The target is nitrous oxide reductase from Bacteroidota, possibly a single domain of it.

Target sequence: MKKLKTLKQLFIFSVAAFLLSCQAEPEKINFGEDHCDFCKMSIVDPKFGAELVSDKGRVFKFDAVECMIPFMNENKETNFEYVLVIAFDQPEELVAVDQLTFAHSESYKSPMGANIAAFRDKDKVVDNAHLMDWDKLKQKRMQKH

Starting minibinder: NLLKMFKHYGSAEGFALLLLDQVQRQYEEAKEDPKNFEKIKKQLKNQLKDMESKFKELKELEKAGELSEENKEGIPVFEKAVEEVRELLQ

A model of the two together, with the target as the first chain:
């Protein structure tokens, strides 16, 4: 009885420790070393980049939002706890997409050619850019076949 | 899968030209940041290694008969893009 109780407590503690170690959390992008999980090229431009963190703690890194969105479309059943994009106006810094304005302009030469840059301060966007929030950008790009 | 990338970016040519353009722009920006130039150049050399690996894979797909005519026509463009990046980063 005491011996069996101790084994159950050890098992419960081991399971609890495992669950604590599986917490989802963002990672920094290591430019030049990390690879895009969609196009498989090195992530090199610190003004662009994106990251997904699943609710199971998997981290996926991208060289631009135009690689992240098609990856999300291929993984519609995955719940992403964090959806992050590098702010063009604060290079290297990953920001939650709901805090960003997305600007399309030929002035923003993005890594894979969508020419979309994310801004924390929309007043820094070039004059003729088309502005979108995240929901609009995702809807527009996920509707393209 | 490399063929998936060609489909998404239009072609092997389209993919190669995007990669070349990215490296060229990053290199020009690095020249304006002398403090970080050598670090950024080293990072771009890793991009070159990736481009070389993708070109090797493209050639293996050609040998296997798995390329469309459009993607076969992209081979010289991809090769030249690799050569231009290699020359830039010497």

Every structure and binding effect described here comes from computation, not measurement.

## Mutant 1

What is the expected binding outcome of F15I, in the binder's helix 2?

Result: Probably much improved binding. F15 rests against target M41 and M112, whereas the smaller isoleucine has no lasting contact. The benefit may arise in helix 1, where binder K4 and Y9 now reach target F38, and Y9 hydrogen-bonds to the target backbone at E66. This mutant becomes the parent, the design on which further substitutions are made.

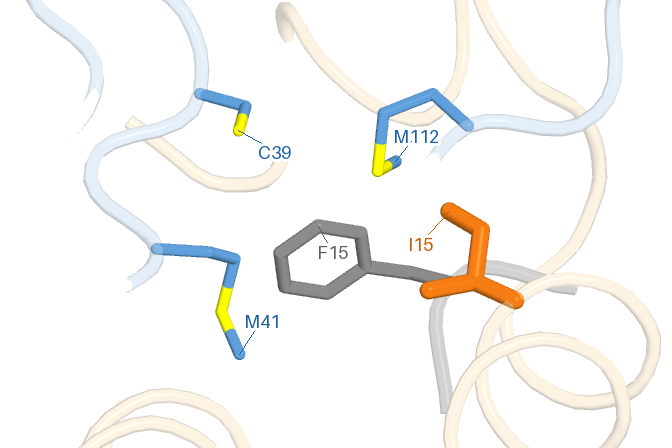
F15I near target C39, M41 and M112, with the old side chain gray, the new one orange and target residues blue. These views use one predicted model apiece and draw its polar contacts as dashes; only those that persist from model to model count as bonds in the text.

## Mutant 2

Compared with the parent, does the N1W, H8Y, I15F version bind better?

Result: No, predicted binding declines sharply. W1 reaches target K40, and F15 returns to target M112. Y8 hydrogen-bonds to the target backbone at E66 while binder Y9 loses that same bond, so the neighboring tyrosines may compete. The parent stays.

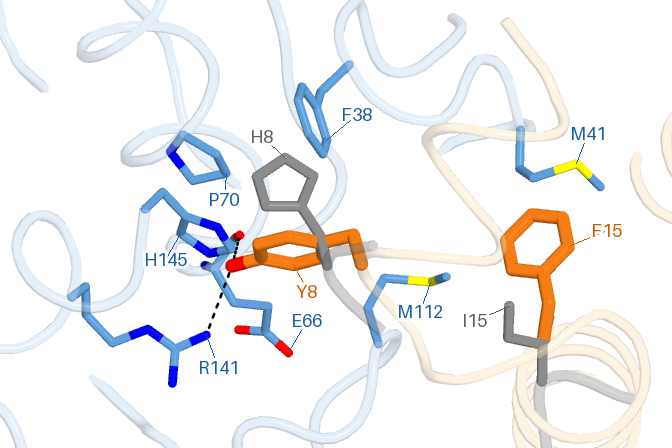
H8Y and I15F with target F38, E66, P70 and M112.

## Mutant 3

Are H8E, L18K, R25A and E29A together harmful or helpful to the complex?

Result: Very harmful, by prediction. E8 and K18 still touch the target, but the alanines on helix 2 give up packing against target K109 and a salt bridge to target K47. K18 also puts a charge beside the target's nonpolar M112, another plausible cost.

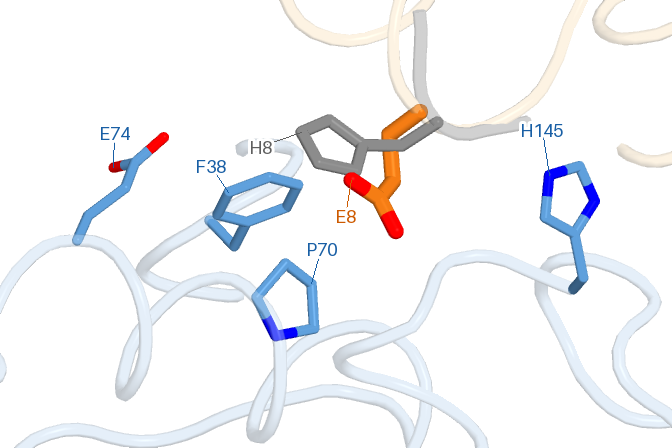
H8E with target F38, P70, E74 and H145.

## Mutant 4

What should we expect from N1W, H8P, K54M and E87K?

Result: Probably much diminished binding. P8 still meets target F38, but proline lacks a backbone hydrogen-bond donor and may distort helix 1; binder Y9, next door, loses target E66 and C67. M54 gives up lysine's bond to the target backbone at C39, while K87 lies outside the interface.

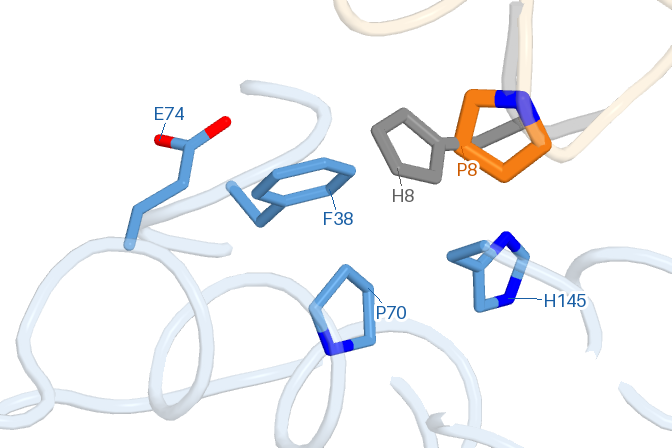
H8P with target F38, P70, E74 and H145.

## Mutant 5

Does the Y9N, R25N, Q26I, D50E version improve on the parent?

Result: No, modelled binding falls steeply. Y9's broad ring spans target F38, E66, C67 and M112, of which the small asparagine keeps only M112. N25 loses target K109. On helix 3, E50 still hydrogen-bonds to target H35 but no longer to S42, suggesting that length matters even when charge is preserved.

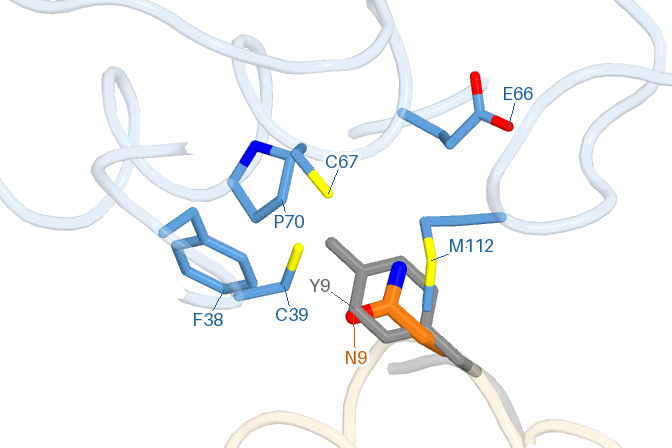
Y9N with target F38, E66, C67 and M112.

## Mutant 6

Do K7R, L18E, Q22W and D50N help or harm the complex?

Result: They are predicted to harm it greatly. No reliable bound arrangement emerges, so the new contacts are unknown. In the parent, L18 and Q22 lie against the target's nonpolar M112 and P111, where a charge or a bulky ring might fit poorly.

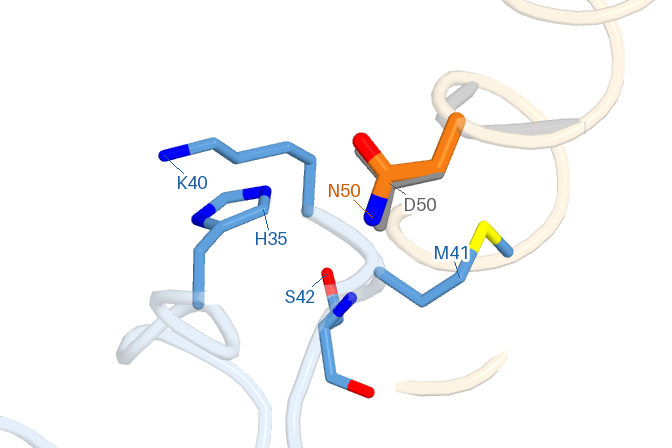
D50N, overlaid on the parent's pose, with target H35, M41 and S42.

## Mutant 7

What is the likely outcome of K4H, M5L, E29A and D50Y?

Result: Probably diminished binding. H4 and A29 forfeit the salt bridges to target E74 and K47. Y50 finds the target backbone at C39 but abandons aspartate's hydrogen bonds to target H35 and S42. Any of these polar losses could contribute.

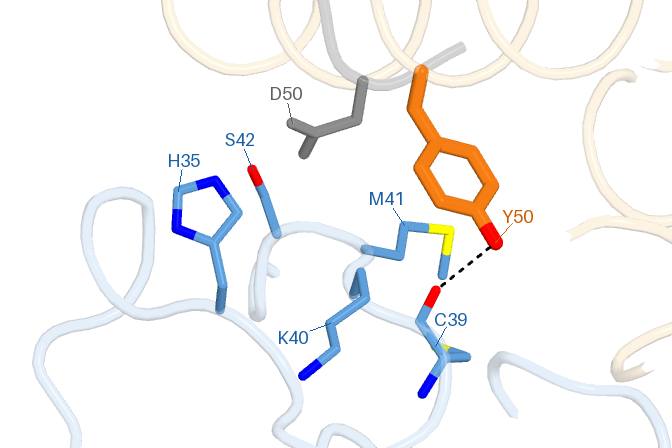
D50Y with target H35, C39, K40, M41 and S42.

## Mutant 8

Is binding better than the parent's with H8M, L18V and Q26N?

Result: No, computed binding declines. M8 and V18 keep their positions' packing on target F38 and M112. N26, one carbon shorter than glutamine, loses the hydrogen bond to the target backbone at V44, perhaps for lack of reach.

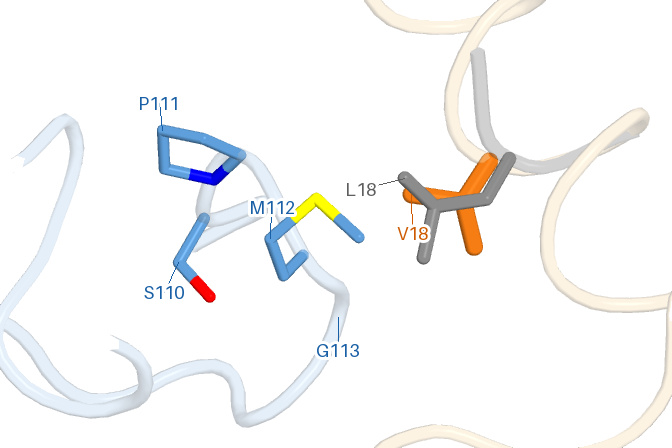
L18V with target P111, M112 and G113.

## Mutant 9

Is Q43Y harmful or helpful to the complex?

Result: Neither; it is predicted to be roughly neutral. Like glutamine at this helix 3 position, tyrosine lies against target F31 and G32 and bonds to the backbone of F31. The ring seems to add little, and the parent still carries only F15I.

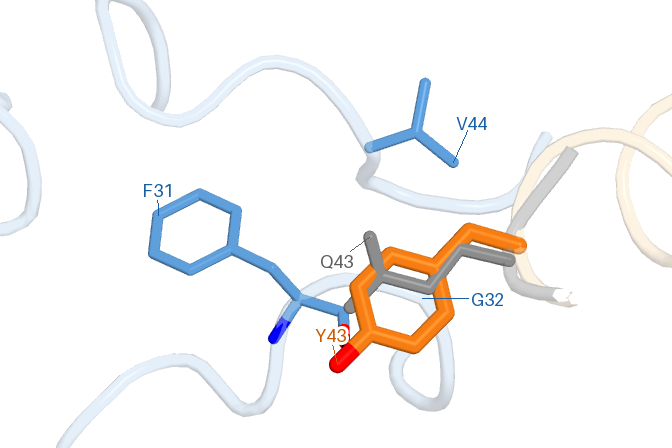
Q43Y with target F31, G32 and V44.

## Mutant 10

How is binding expected to respond to K7A, L18I, Q47R and K54I?

Result: It probably weakens greatly. On helix 3, R47 adds a hydrogen bond to the target backbone at S42. However, I54 cannot make lysine's bond to target C39, and binder D50 loses its bond to target H35. A new contact may not repay a disturbed polar network.

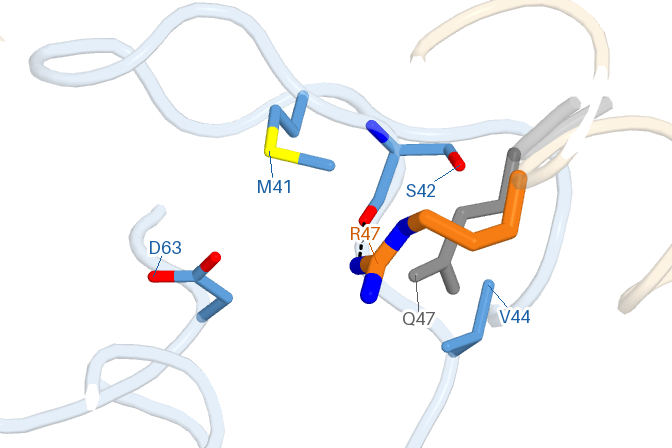
Q47R with target M41, S42, V44 and D63.

## Mutant 11

Does the H8K, Y9H, L18F, D50Y version bind better than the parent?

Result: No, predicted binding is far weaker. The binder cannot be placed with confidence, leaving no new contacts to inspect. The substitutions may disrupt both the packing around target F38 and M112 and the hydrogen bonds to target H35 and S42.

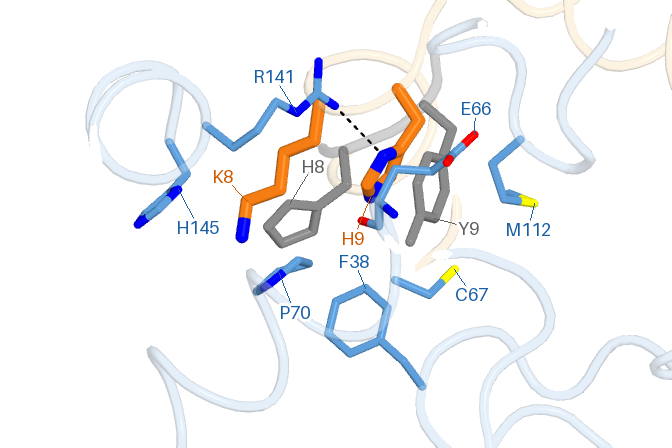
Y9H and H8K with target F38, E66, P70 and M112.

## Mutant 12

Are Q22M, Q43Y and K54M together harmful or helpful?

Result: Helpful, by prediction. On helix 2, M22 keeps target P111 and adds target M41, nonpolar partners that plausibly suit methionine better than glutamine. Y43 adds target V44 but loses its hydrogen bond, and M54 only grazes the target. Q43Y alone is about neutral, which points to the other substitutions or to the combination. All three join F15I in the new parent.

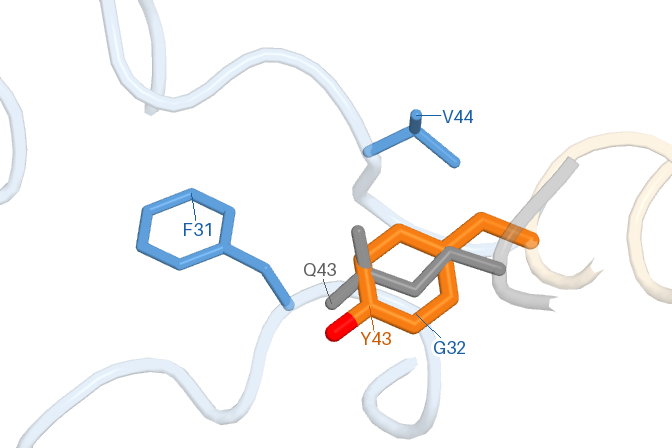
Q43Y with target F31, G32 and V44.

## Mutant 13

What is the expected outcome of H8I, L18V and N46Y?

Result: Probably much diminished binding. I8 loses target P70, V18 scarcely reaches target M112, and Y46 trades a backbone hydrogen bond at target G32 for simple packing. Isoleucine and valine branch near the backbone and may fit these helical sites less well.

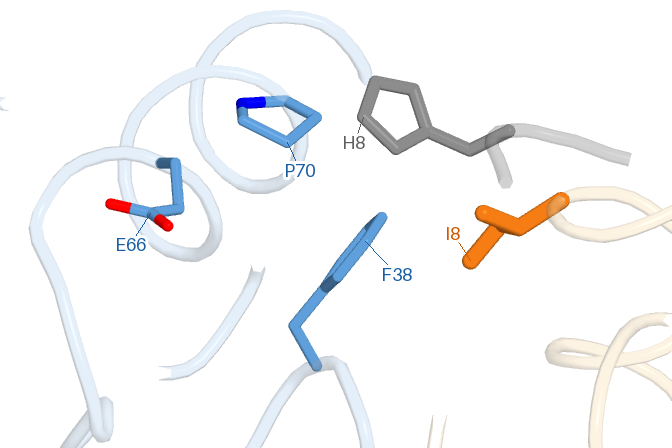
H8I with target F38, E66 and P70.

## Mutant 14

Do L19I, D50L and M54N improve on the parent?

Result: No, modelled binding drops heavily. There is no trustworthy pose to explain the drop. Leucine resembles aspartate in shape, but it cannot supply D50's hydrogen bonds to target H35 and S42, which is one possible cause.

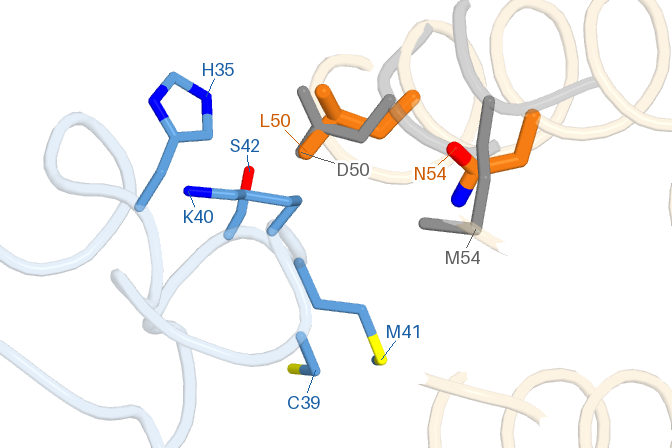
D50L and M54N with target H35, K40, M41 and S42.

## Mutant 15

Does V85A help or harm the complex?

Result: It is predicted to do great harm. Neither residue at this helix 4 position has a steady target contact, so direct contacts do not explain the result. Alanine may loosen the binder's own packing: elsewhere, binder M5, H8 and L19 lose target F38, P70 and M112, respectively.

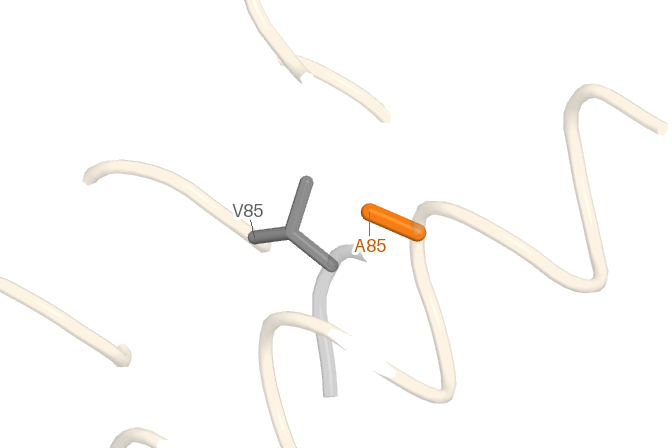
V85A, with no target residue near enough to draw.

## Mutant 16

What should we expect from K4H, L18R, R25K and E29R?

Result: Probably diminished binding. H4, R18 and R29 each gain a hydrogen bond to the target backbone, but the salt bridges to target E74 and K47 disappear. K25 also loses the bonds that arginine, with its several donors, makes to the target backbone at K109, S110 and P111. The losses seem to outweigh the gains.

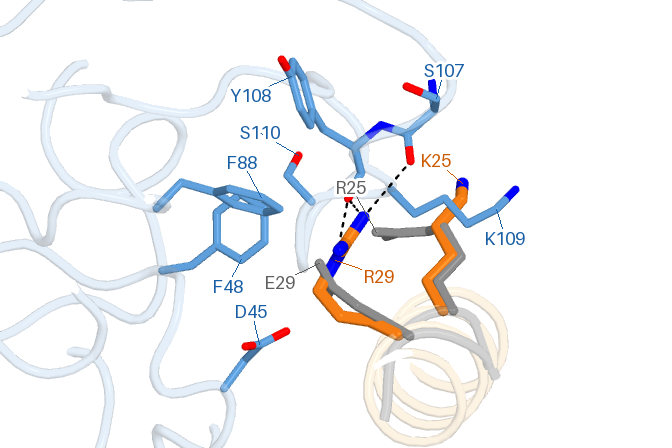
E29R and R25K, with the parent overlaid on the new pose, near target F48, F88, Y108 and K109.

## Mutant 17

Compared with the parent, does the K4R, M5L, I15L, L18F version bind better?

Result: No, computed binding declines. R4 preserves the salt bridge to target E74 but approaches the target's positively charged K40. L5 loses target F38. F18 holds target M112 while binder Y9 and L19 lose it, possibly through crowding by the larger ring.

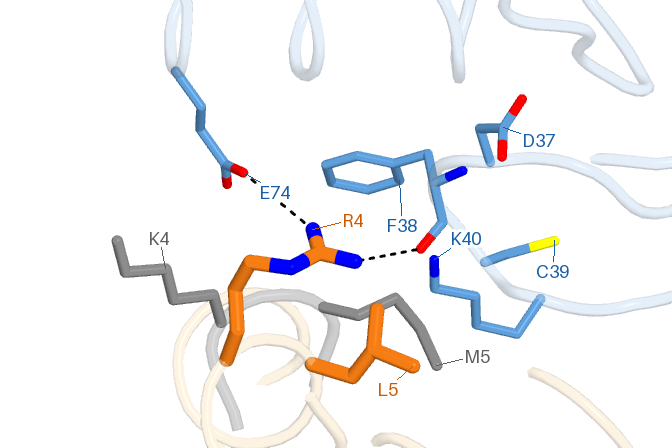
K4R and M5L with target F38, C39, K40 and E74.

## Mutant 18

Are I15F, A16S, E38K and Y43G harmful or helpful to the complex?

Result: Helpful, by prediction. The contacts do not show why: S16 and K38 have no steady target partner, F15 merely brushes target C39 and M112, and G43 gives up tyrosine's packing. Phenylalanine's return suggests that the preference at position 15 depends on the surrounding sequence. This mutant becomes the parent.

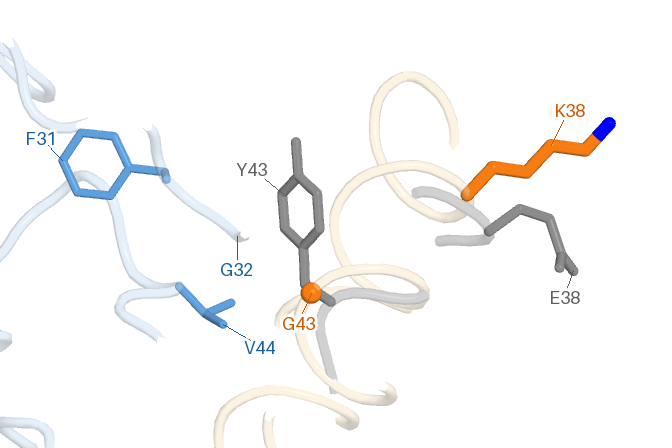
Y43G and E38K with target F31, G32 and V44.

## Mutant 19

What is the likely outcome of K4E, L19H, M22G and D50F?

Result: Probably much diminished binding. E4 replaces the salt bridge to target E74 with a like charge. H19 loses target M112, G22 has no side chain to cover target M41 and P111, and F50 loses the bonds to target H35 and S42. Polar and nonpolar losses may both contribute.

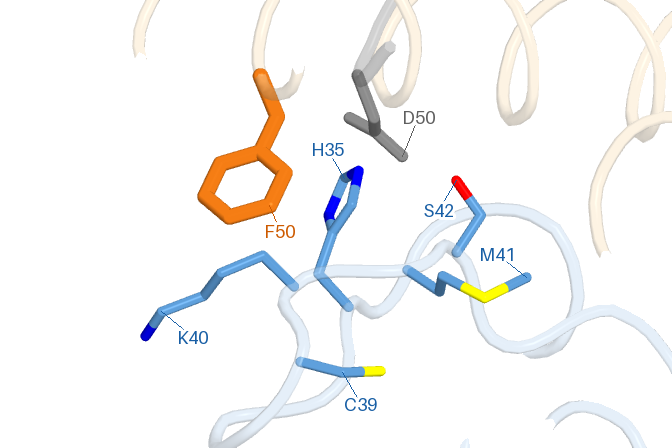
D50F with target H35, C39, K40 and S42.

## What the target wants

The best design is mutant 18, predicted to bind far better than the start, with a confidently modelled interface. Its net substitutions are A16S, Q22M, E38K, Q43G and K54M.

Final sequence: NLLKMFKHYGSAEGFSLLLLDMVQRQYEEAKEDPKNFKKIKKGLKNQLKDMESMFKELKELEKAGELSEENKEGIPVFEKAVEEVRELLQ

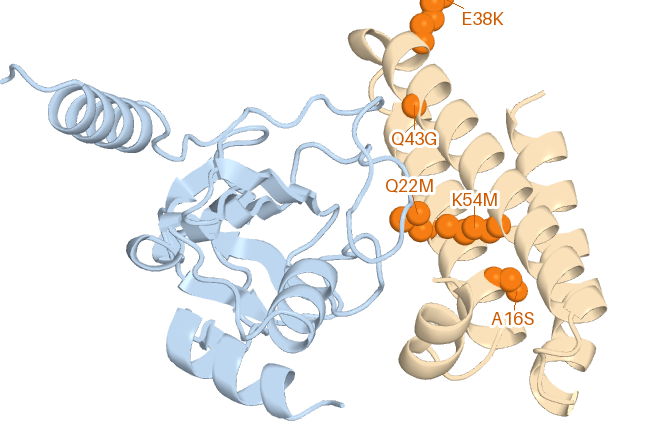
The final complex, with the target pale blue, the binder pale orange and side chains that differ from the start as orange spheres.

Most substitutions arrive in groups, so preferences at single positions are inferences. The predictions favor flexible nonpolar side chains over target M41, P111 and M112, supplied by binder L18, L19, M22, M51 and M54 alongside the ring of Y9. Binder M5 and H8 cover target F38.

Around this center, they favor well-matched polar partners. Binder D50 hydrogen-bonds to target H35 and S42, while binder K4 and E29 pair with target E74 and K47. Arginine at binder position 25 bonds to the target backbone from K109 to P111, and the amides of binder N46 and Q47 do so at G32 and S42. Binder position 43 tolerates very different residues, and position 15 appears to depend on context.

The predictions disfavor every mutant that replaces binder H8, L18 or D50, or that breaks either salt bridge. They also argue against shrinking binder V85, even though it lies outside the interface.